Q: What is the starting design, and how does it sit?

A: It is a nanobody against a bacterial glycosyltransferase. Structures and binding effects here are model predictions, so experiments might disagree.

Target: MTRISVCIATYNGEKYIKEQLDSILNQLSYCDELIISDDHSDDNTVSIINEYKDSRIKVFYNQSERGYTNNFCNALSKAKGEYIFLSDQDDIWLPEKVEITLKKLQNYDFVVSDAKTANSSFEIISNSRFEEFDIDTGFLRNFIKSRYIGCCMAFNRKVLLSIFPFPQNTEYAPHDTWITLVSEFYFRTSKIEQPLIIYRRHGNNASDGGYSKGRSLQKKLVSRYYCLRALLQQRKNIKKIHSF

Starting nanobody: QVQLQESGGGLVQAGGSLRLSCAASGSISKPLLEGWYRQAPGKEREFVAGIIIPDIRIYADSVKGRFTISRDNAKNTVYLQMNSLKPEDTAVYYCAVQLFDKASPFRSGGKNYRYWGQGTQVTVSS

A model of the two together, with the target as the first chain:
């Protein structure tokens, strides 16, 4: 019944959320839903969302430990759609995002799209995130260095069901890393080389979109081992889904 | 090639209003961004307001609630309605258009193709 679930995690995004929601809602149909999980914002984020009189918007609050991964997991746990789109609170969806993404998902289970990057003055500083970060599909490539960002991801319900339960250690397995690894290891993945969002860099991002430096070599090795163990343990859930 | 011509600047008292116009000539099809920037004496050029395709309107914090951007597609013209003007709004205002680059299966070509107008002076007196 529900075609698309757009899952958004929010926290203190009052400056950006209206523009993000407007760019999403103008591409959704009456049978789609927009699921917002708020991490207990103390600014006007939630009041701005509530000013919409749109029955497709469903607001929830994160009831587990605060954090971007847990907040996204809460949104994802509410999704009823056949197709799942992830979104940040502070970007802009370009007009053909839904159409192009759904076409690709006819033949793939998970897709990641390209993005343009704008600075705080809304000047475009990168026309291609794929080019900037040398992003491509492939399990081994993305296991060595995770480069997909959540706001560029979309996948079908089969993938959604296969990413739960999320690994408990969110430092070693953030939501976008985990979704990337499950998708690349167990499912058909593709990239969409057309930029479909404008990623906005400003000082209030929940993450820096991959611009920060990595951690120590020891932490890198421990996190990869942790993720690999979790991935192999997830096989039982994947087998149940594929048997249907 | 795109050429942009601003009009509507001038001198106005604080609290007053002006409407800037940006008429575009040449081939403009599906612009990515149409907008306004401004530069006060001794300061860097800053973003004021923009329309992202198809109709997402973005405003700098300093002008939210006071300025309104709009477009008349028949006239190929973008407007900036400036209300409740303050002396700190004094600047040269530039129209800018960035064309929607068509998706490339490989790369967009790597360049930001942005066209600028010549600018129009807005002066707000106390």

Numbering is sequential along each chain, not an antibody scheme. Binder Leu33, Phe47 and Ile52 surround target Phe122, while Leu32, Gln98 and Asn112 meet target Ile124. CDR2 also lies against target Pro95 and the helix bearing Glu19. This design is the current lead.

Q: Gln98 rests on target Ile124, and Arg114 on target Glu123. Is predicted binding gained or reduced with Q98E+R114P?

A: Reduced, with no reliable pose. Adding an acid and removing a base near Glu123 may be unfavourable, as may proline's rigidity.

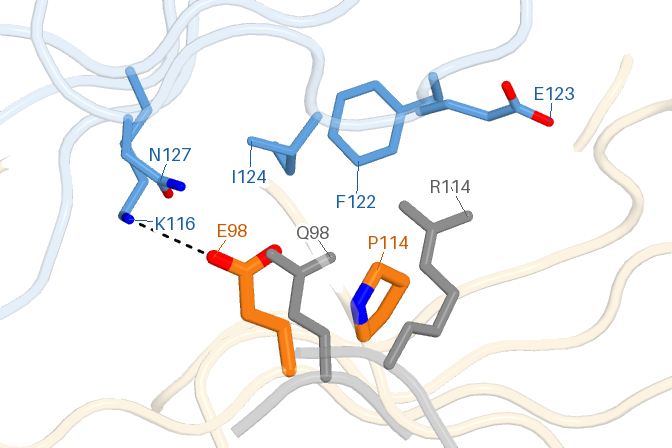
Q98E+R114P near target Glu123 and Ile124, with old side chains gray, new ones orange and target residues blue. In every panel, a dashed line is a polar contact in that particular model; the discussion ignores those that don't recur across predictions.

Q: Ile58 contacts target Glu19, Pro105 grazes target Glu193, and Arg107 has no steady partner. Is I58D+P105L+R107T a predicted improvement or a liability?

A: A large liability, leaving the pose uncertain. Aspartate could repel Glu19, though it isn't tested alone.

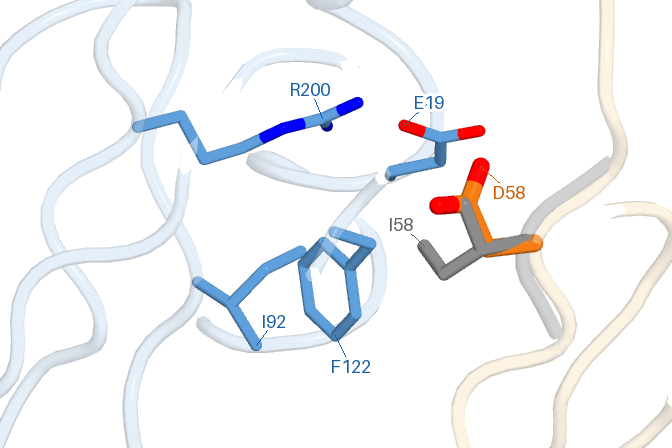
I58D overlaid on the earlier pose, near target Glu19 and Phe122.

Q: Predict the consequence for target engagement of R107Y alone, at that unpartnered position.

A: Probably weaker engagement. No dependable pose emerges, and the contacts don't explain why.

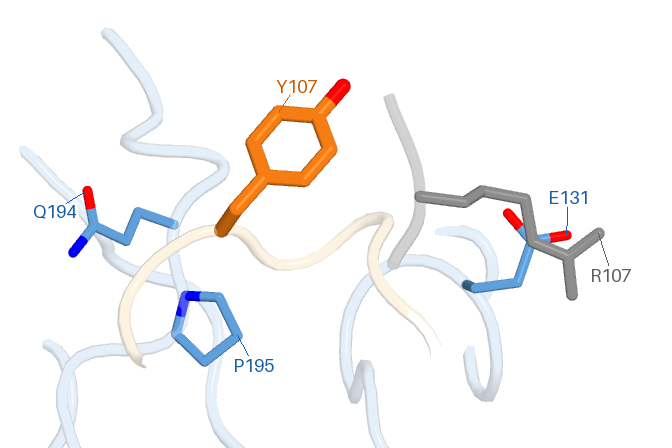
R107Y overlaid on the earlier pose, near target Glu131 and Gln194.

Q: Ser104 brushes target Glu193, and Arg114 leans on target Glu123. Any predicted binding penalty from S104H+R114K?

A: None, and no bonus either. Lys114 forms a salt bridge with Glu123, while His104 finds no stable contact. The bridge may add little because water competes for charged groups.

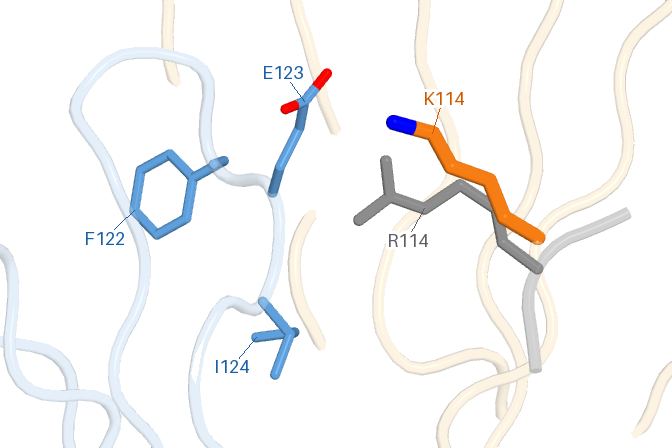
R114K near target Phe122, Glu123 and Ile124.

Q: Ile52 packs against target Phe122, while Pro105 and Gly110 skim target Glu193 and Asn127. Would I52P+P105T+G110D make the binder better?

A: Probably not; it looks far worse and has no convincing pose. Proline may distort CDR2 beside Phe122, but any of the three could be responsible.

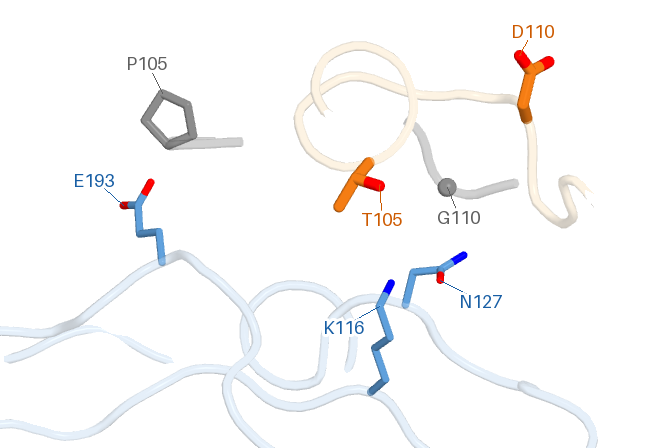
P105T and G110D overlaid on the earlier pose, near target Asn127 and Glu193.

Q: What verdict would you give I58Y, replacing the isoleucine against target Glu19?

A: Very unfavourable; predicted binding falls sharply, and the placement is unresolved. The aromatic ring is probably too bulky here.

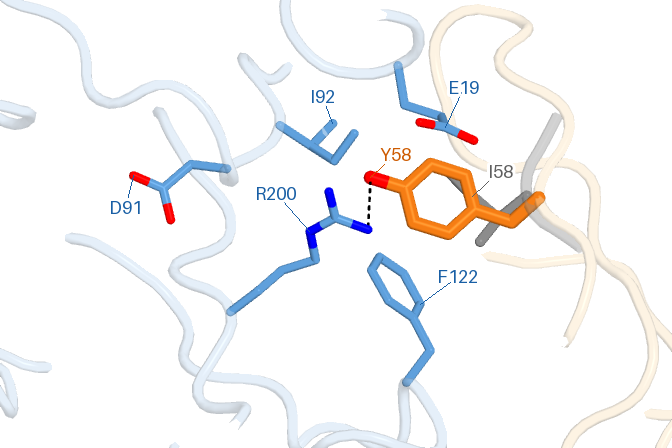
I58Y near target Glu19, Ile92 and Phe122.

Q: Asn112 hydrogen-bonds to target Asn127 and the Ile124 backbone. Is predicted binding gained or reduced with N112S?

A: Neither; it's about unchanged. Serine hardly reaches either residue, but binder Ser108 gains a hydrogen bond to target Asp114, which may compensate.

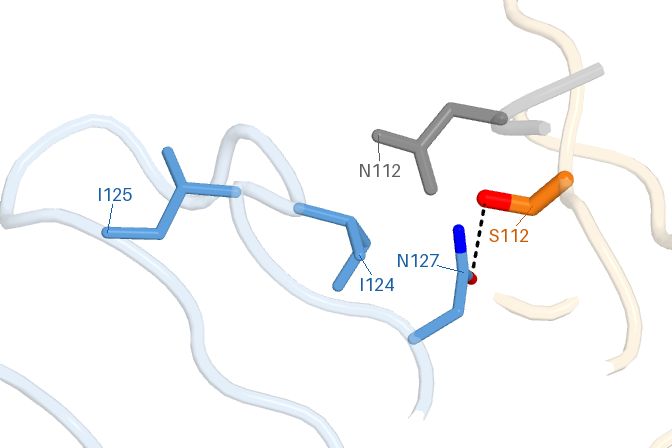
N112S near target Ile124 and Asn127.

Q: Ile58 meets target Glu19, and Phe106 grazes target Glu193. Does I58V+F106Y improve predicted binding, or is it a liability?

A: Neither; it's neutral. Valine touches both Glu19 and target Phe122, and tyrosine stays peripheral. A compact hydrophobic residue seems sufficient at 58.

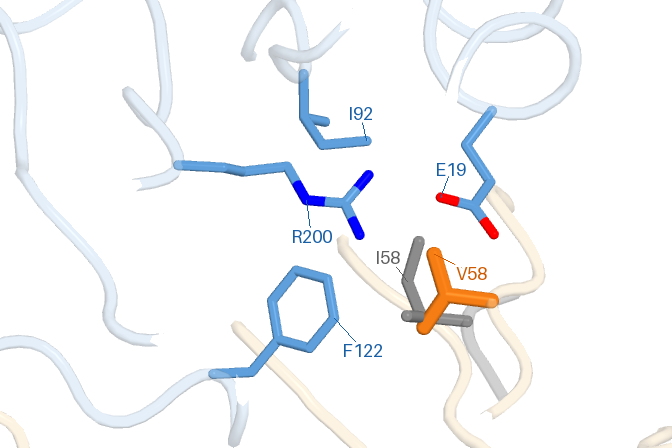
I58V near target Glu19 and Phe122.

Q: Leu33 sits against target Phe122, and Ser104 just reaches target Glu193. Predict the consequence of L33N+S104I.

A: Probably much weaker engagement, without a trustworthy pose. Polar asparagine likely covers the Phe122 ring poorly, although Ile104 may contribute.

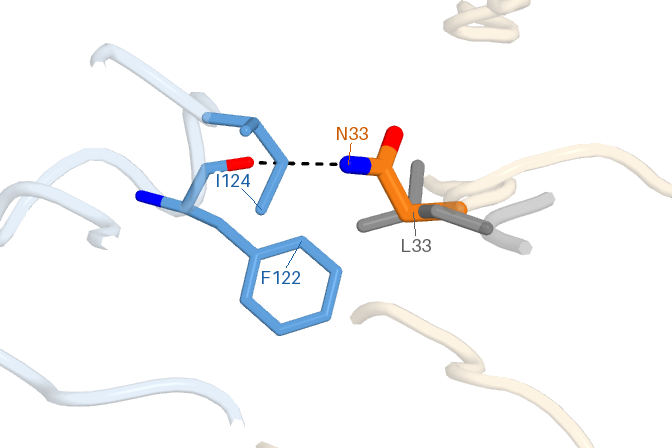
L33N near target Phe122 and Ile124.

Q: Phe106 makes only glancing contact with target Glu193. Any predicted penalty from F106R?

A: None; it's a bonus, and this variant becomes the current lead. Arginine only brushes target Glu131, while binder Lys102 now meets target Gln194. Positive charge may suit these acidic surroundings.

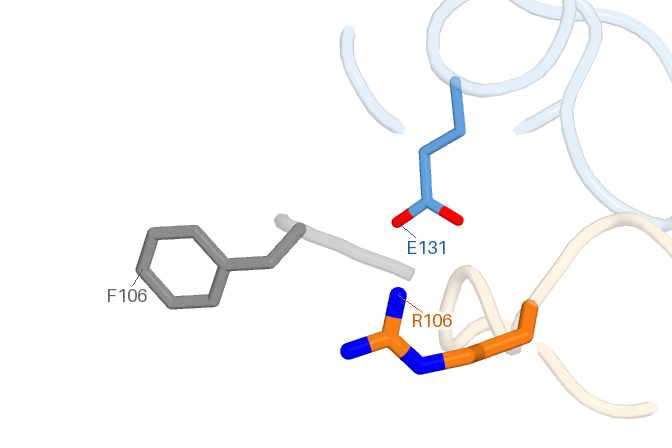
F106R near target Glu131, with the old binder overlaid on the new pose.

Q: Here Asn112 hydrogen-bonds to target Asn127. Would N112K make the binder better?

A: Probably not; it looks worse. Lysine holds no steady contact. Since serine is tolerated without that bond, lysine's length or charge is the likelier problem.

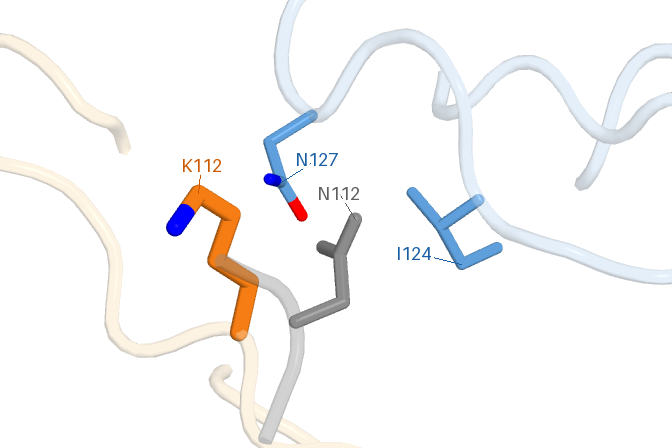
N112K near target Ile124 and Asn127.

Q: Ile58 now touches target Glu19, Ile92 and Phe122, and Pro105 rests on target Asn127. What is your verdict on I58V+P105S?

A: Favourable; predicted binding goes up, and both mutations join the current lead. Ser105 hydrogen-bonds to target Glu131, and binder Ile52 takes over the Ile92 contact from position 58. The earlier neutral valine variant hints that serine matters more, but neither is isolated.

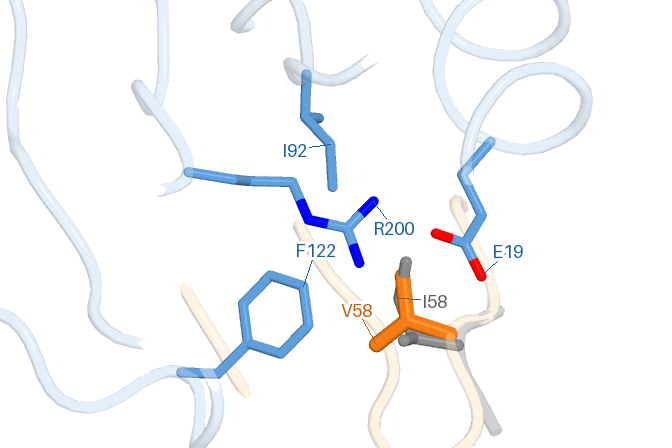
I58V near target Glu19, Ile92 and Phe122.

Q: Phe100 lies against target Leu94 and Lys116. Is predicted binding gained or reduced with F100Q?

A: Greatly reduced. Glutamine keeps neither contact, and binder Asp101 and Lys102 lose their bonds to target Lys116 and Glu96. The ring probably anchors this stretch of CDR3 through hydrophobic packing.

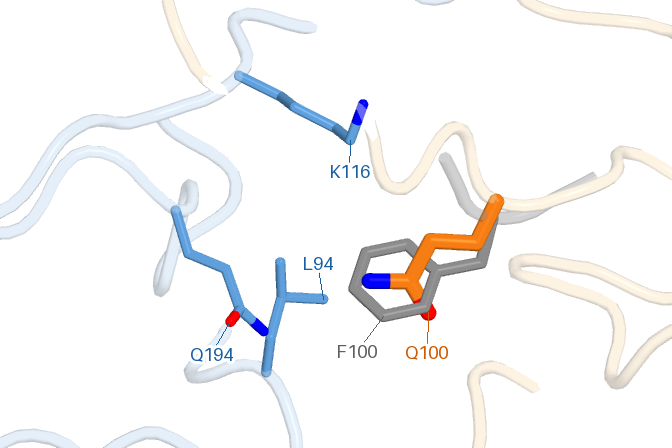
F100Q near target Leu94 and Lys116.

Q: Ile53 contacts target Pro95, and Ile56 target Glu19, Asp22 and Ser23. Arg114 meets target Glu123 and hydrogen-bonds to the Phe122 backbone. Is I53W+I56T+R114K a predicted improvement or a liability?

A: A large liability. Trp53 keeps Pro95 and Lys114 bridges to Glu123, but Thr56 trades Glu19 and Asp22 for target Ile92, and binder Leu32 loses its packing. Lys114 appears in a neutral variant earlier, so the reshaped CDR2 is the likelier cause.

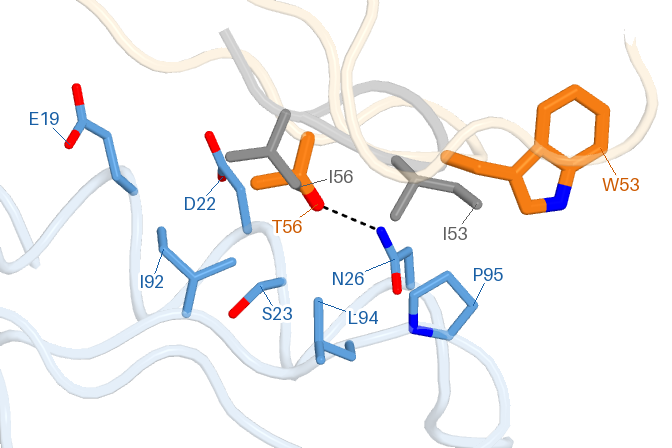
I56T and I53W near target Glu19, Ser23 and Pro95.

Q: Ile53 touches target Pro95, Asp101's backbone bonds to target Lys116, and Lys102 pairs with target Glu96. Predict the consequence of I53L+D101S+K102V.

A: Probably weaker engagement. Leucine retains Pro95, but serine scarcely touches Lys116 and valine has no lasting partner. Losing those polar links without replacement may explain it.

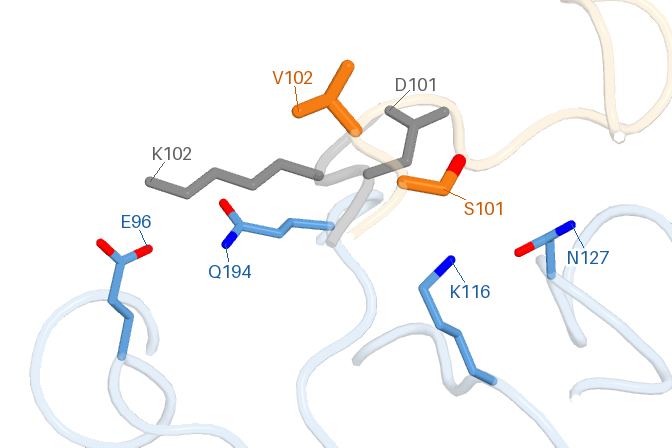
K102V and D101S near target Glu96 and Lys116.

Q: Leu99 has no steady contact, Ser104 rests on target Asn127 and Pro195, and Arg114 engages target Phe122 and Glu123. Any predicted penalty from L99D+S104P+R114I?

A: None; it's a bonus, and all three enter the current lead. Ile114 packs against Glu123, while Asp99 and Pro104 make no steady contact. Binder Gln98 gains hydrogen bonds to the target backbone at Phe122 and Ile124, and Phe100's backbone bonds to target Lys116. The links from binder Asp101 and Lys102 disappear, so the gain may come from CDR3 settling differently.

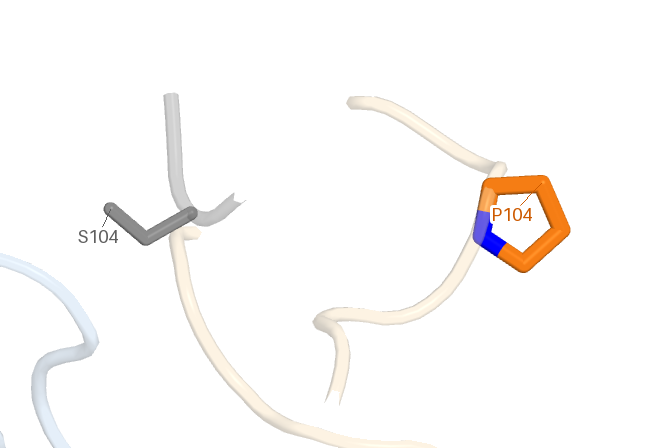
S104P with the old binder overlaid on the new pose, and no target residue close enough to draw.

Q: Ser108 has no regular partner, Gly109 skims target Ile125, and Lys111 grazes target Ile124 and Asn127. Would S108R+G109R+K111R make the binder better?

A: Probably not; it looks unchanged, so the current lead stays. Arg111 keeps the faint contacts and the other arginines find nothing stable, suggesting that extra charge here adds little.

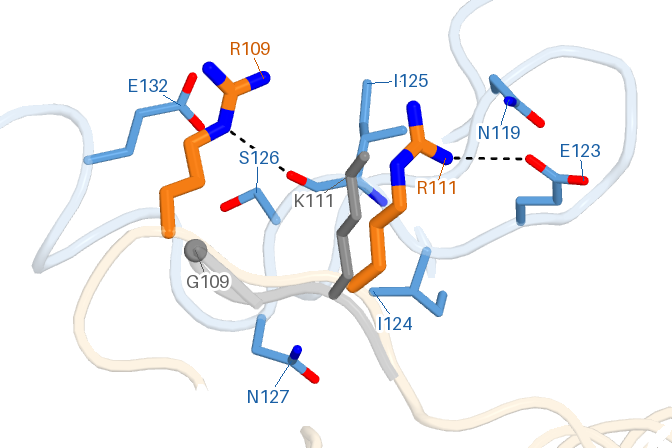
K111R and G109R near target Ile124, Ile125 and Asn127.

Q: Which design is best overall?

A: The one carrying I58V+L99D+S104P+P105S+F106R+R114I. It is predicted to bind far better than the start, with moderate confidence in its interface.

Final nanobody: QVQLQESGGGLVQAGGSLRLSCAASGSISKPLLEGWYRQAPGKEREFVAGIIIPDIRVYADSVKGRFTISRDNAKNTVYLQMNSLKPEDTAVYYCAVQDFDKAPSRRSGGKNYIYWGQGTQVTVSS

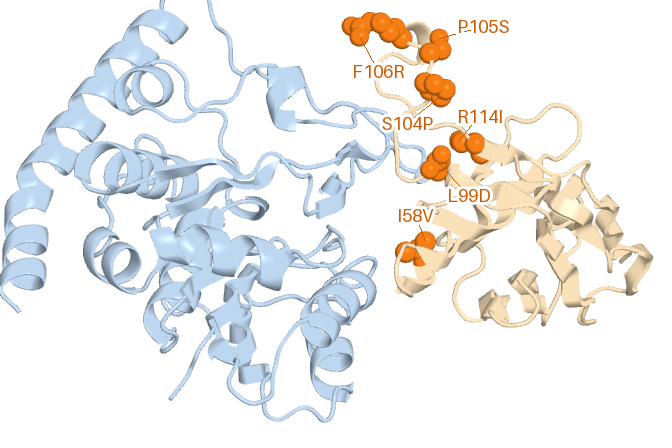
The final complex, with the target pale blue, the binder pale orange and side chains that differ from the start as orange spheres.

Q: What does this target want from a binder?

A: The predictions favor hydrophobic cover for target Phe122 from binder Leu33, Phe47, Ile52 and a compact residue at 58. They also favor keeping Phe100 against target Leu94 and Lys116, Ile53 on target Pro95, and Ile56 along the Glu19 helix. Around that core, binder Gln98 bonds to the target backbone, and framework Arg45 and Asp61 pair with target Glu123 and Lys15. Arginine helps at binder position 106, while 114 needs no charge.

The clearest things to avoid are tyrosine at 58 or 107, glutamine at 100 and lysine at 112. Combined mutations also cast doubt on aspartate at 58, asparagine at 33, proline at 52 or 114, glutamate at 98, and reshaping 53 and 56 together.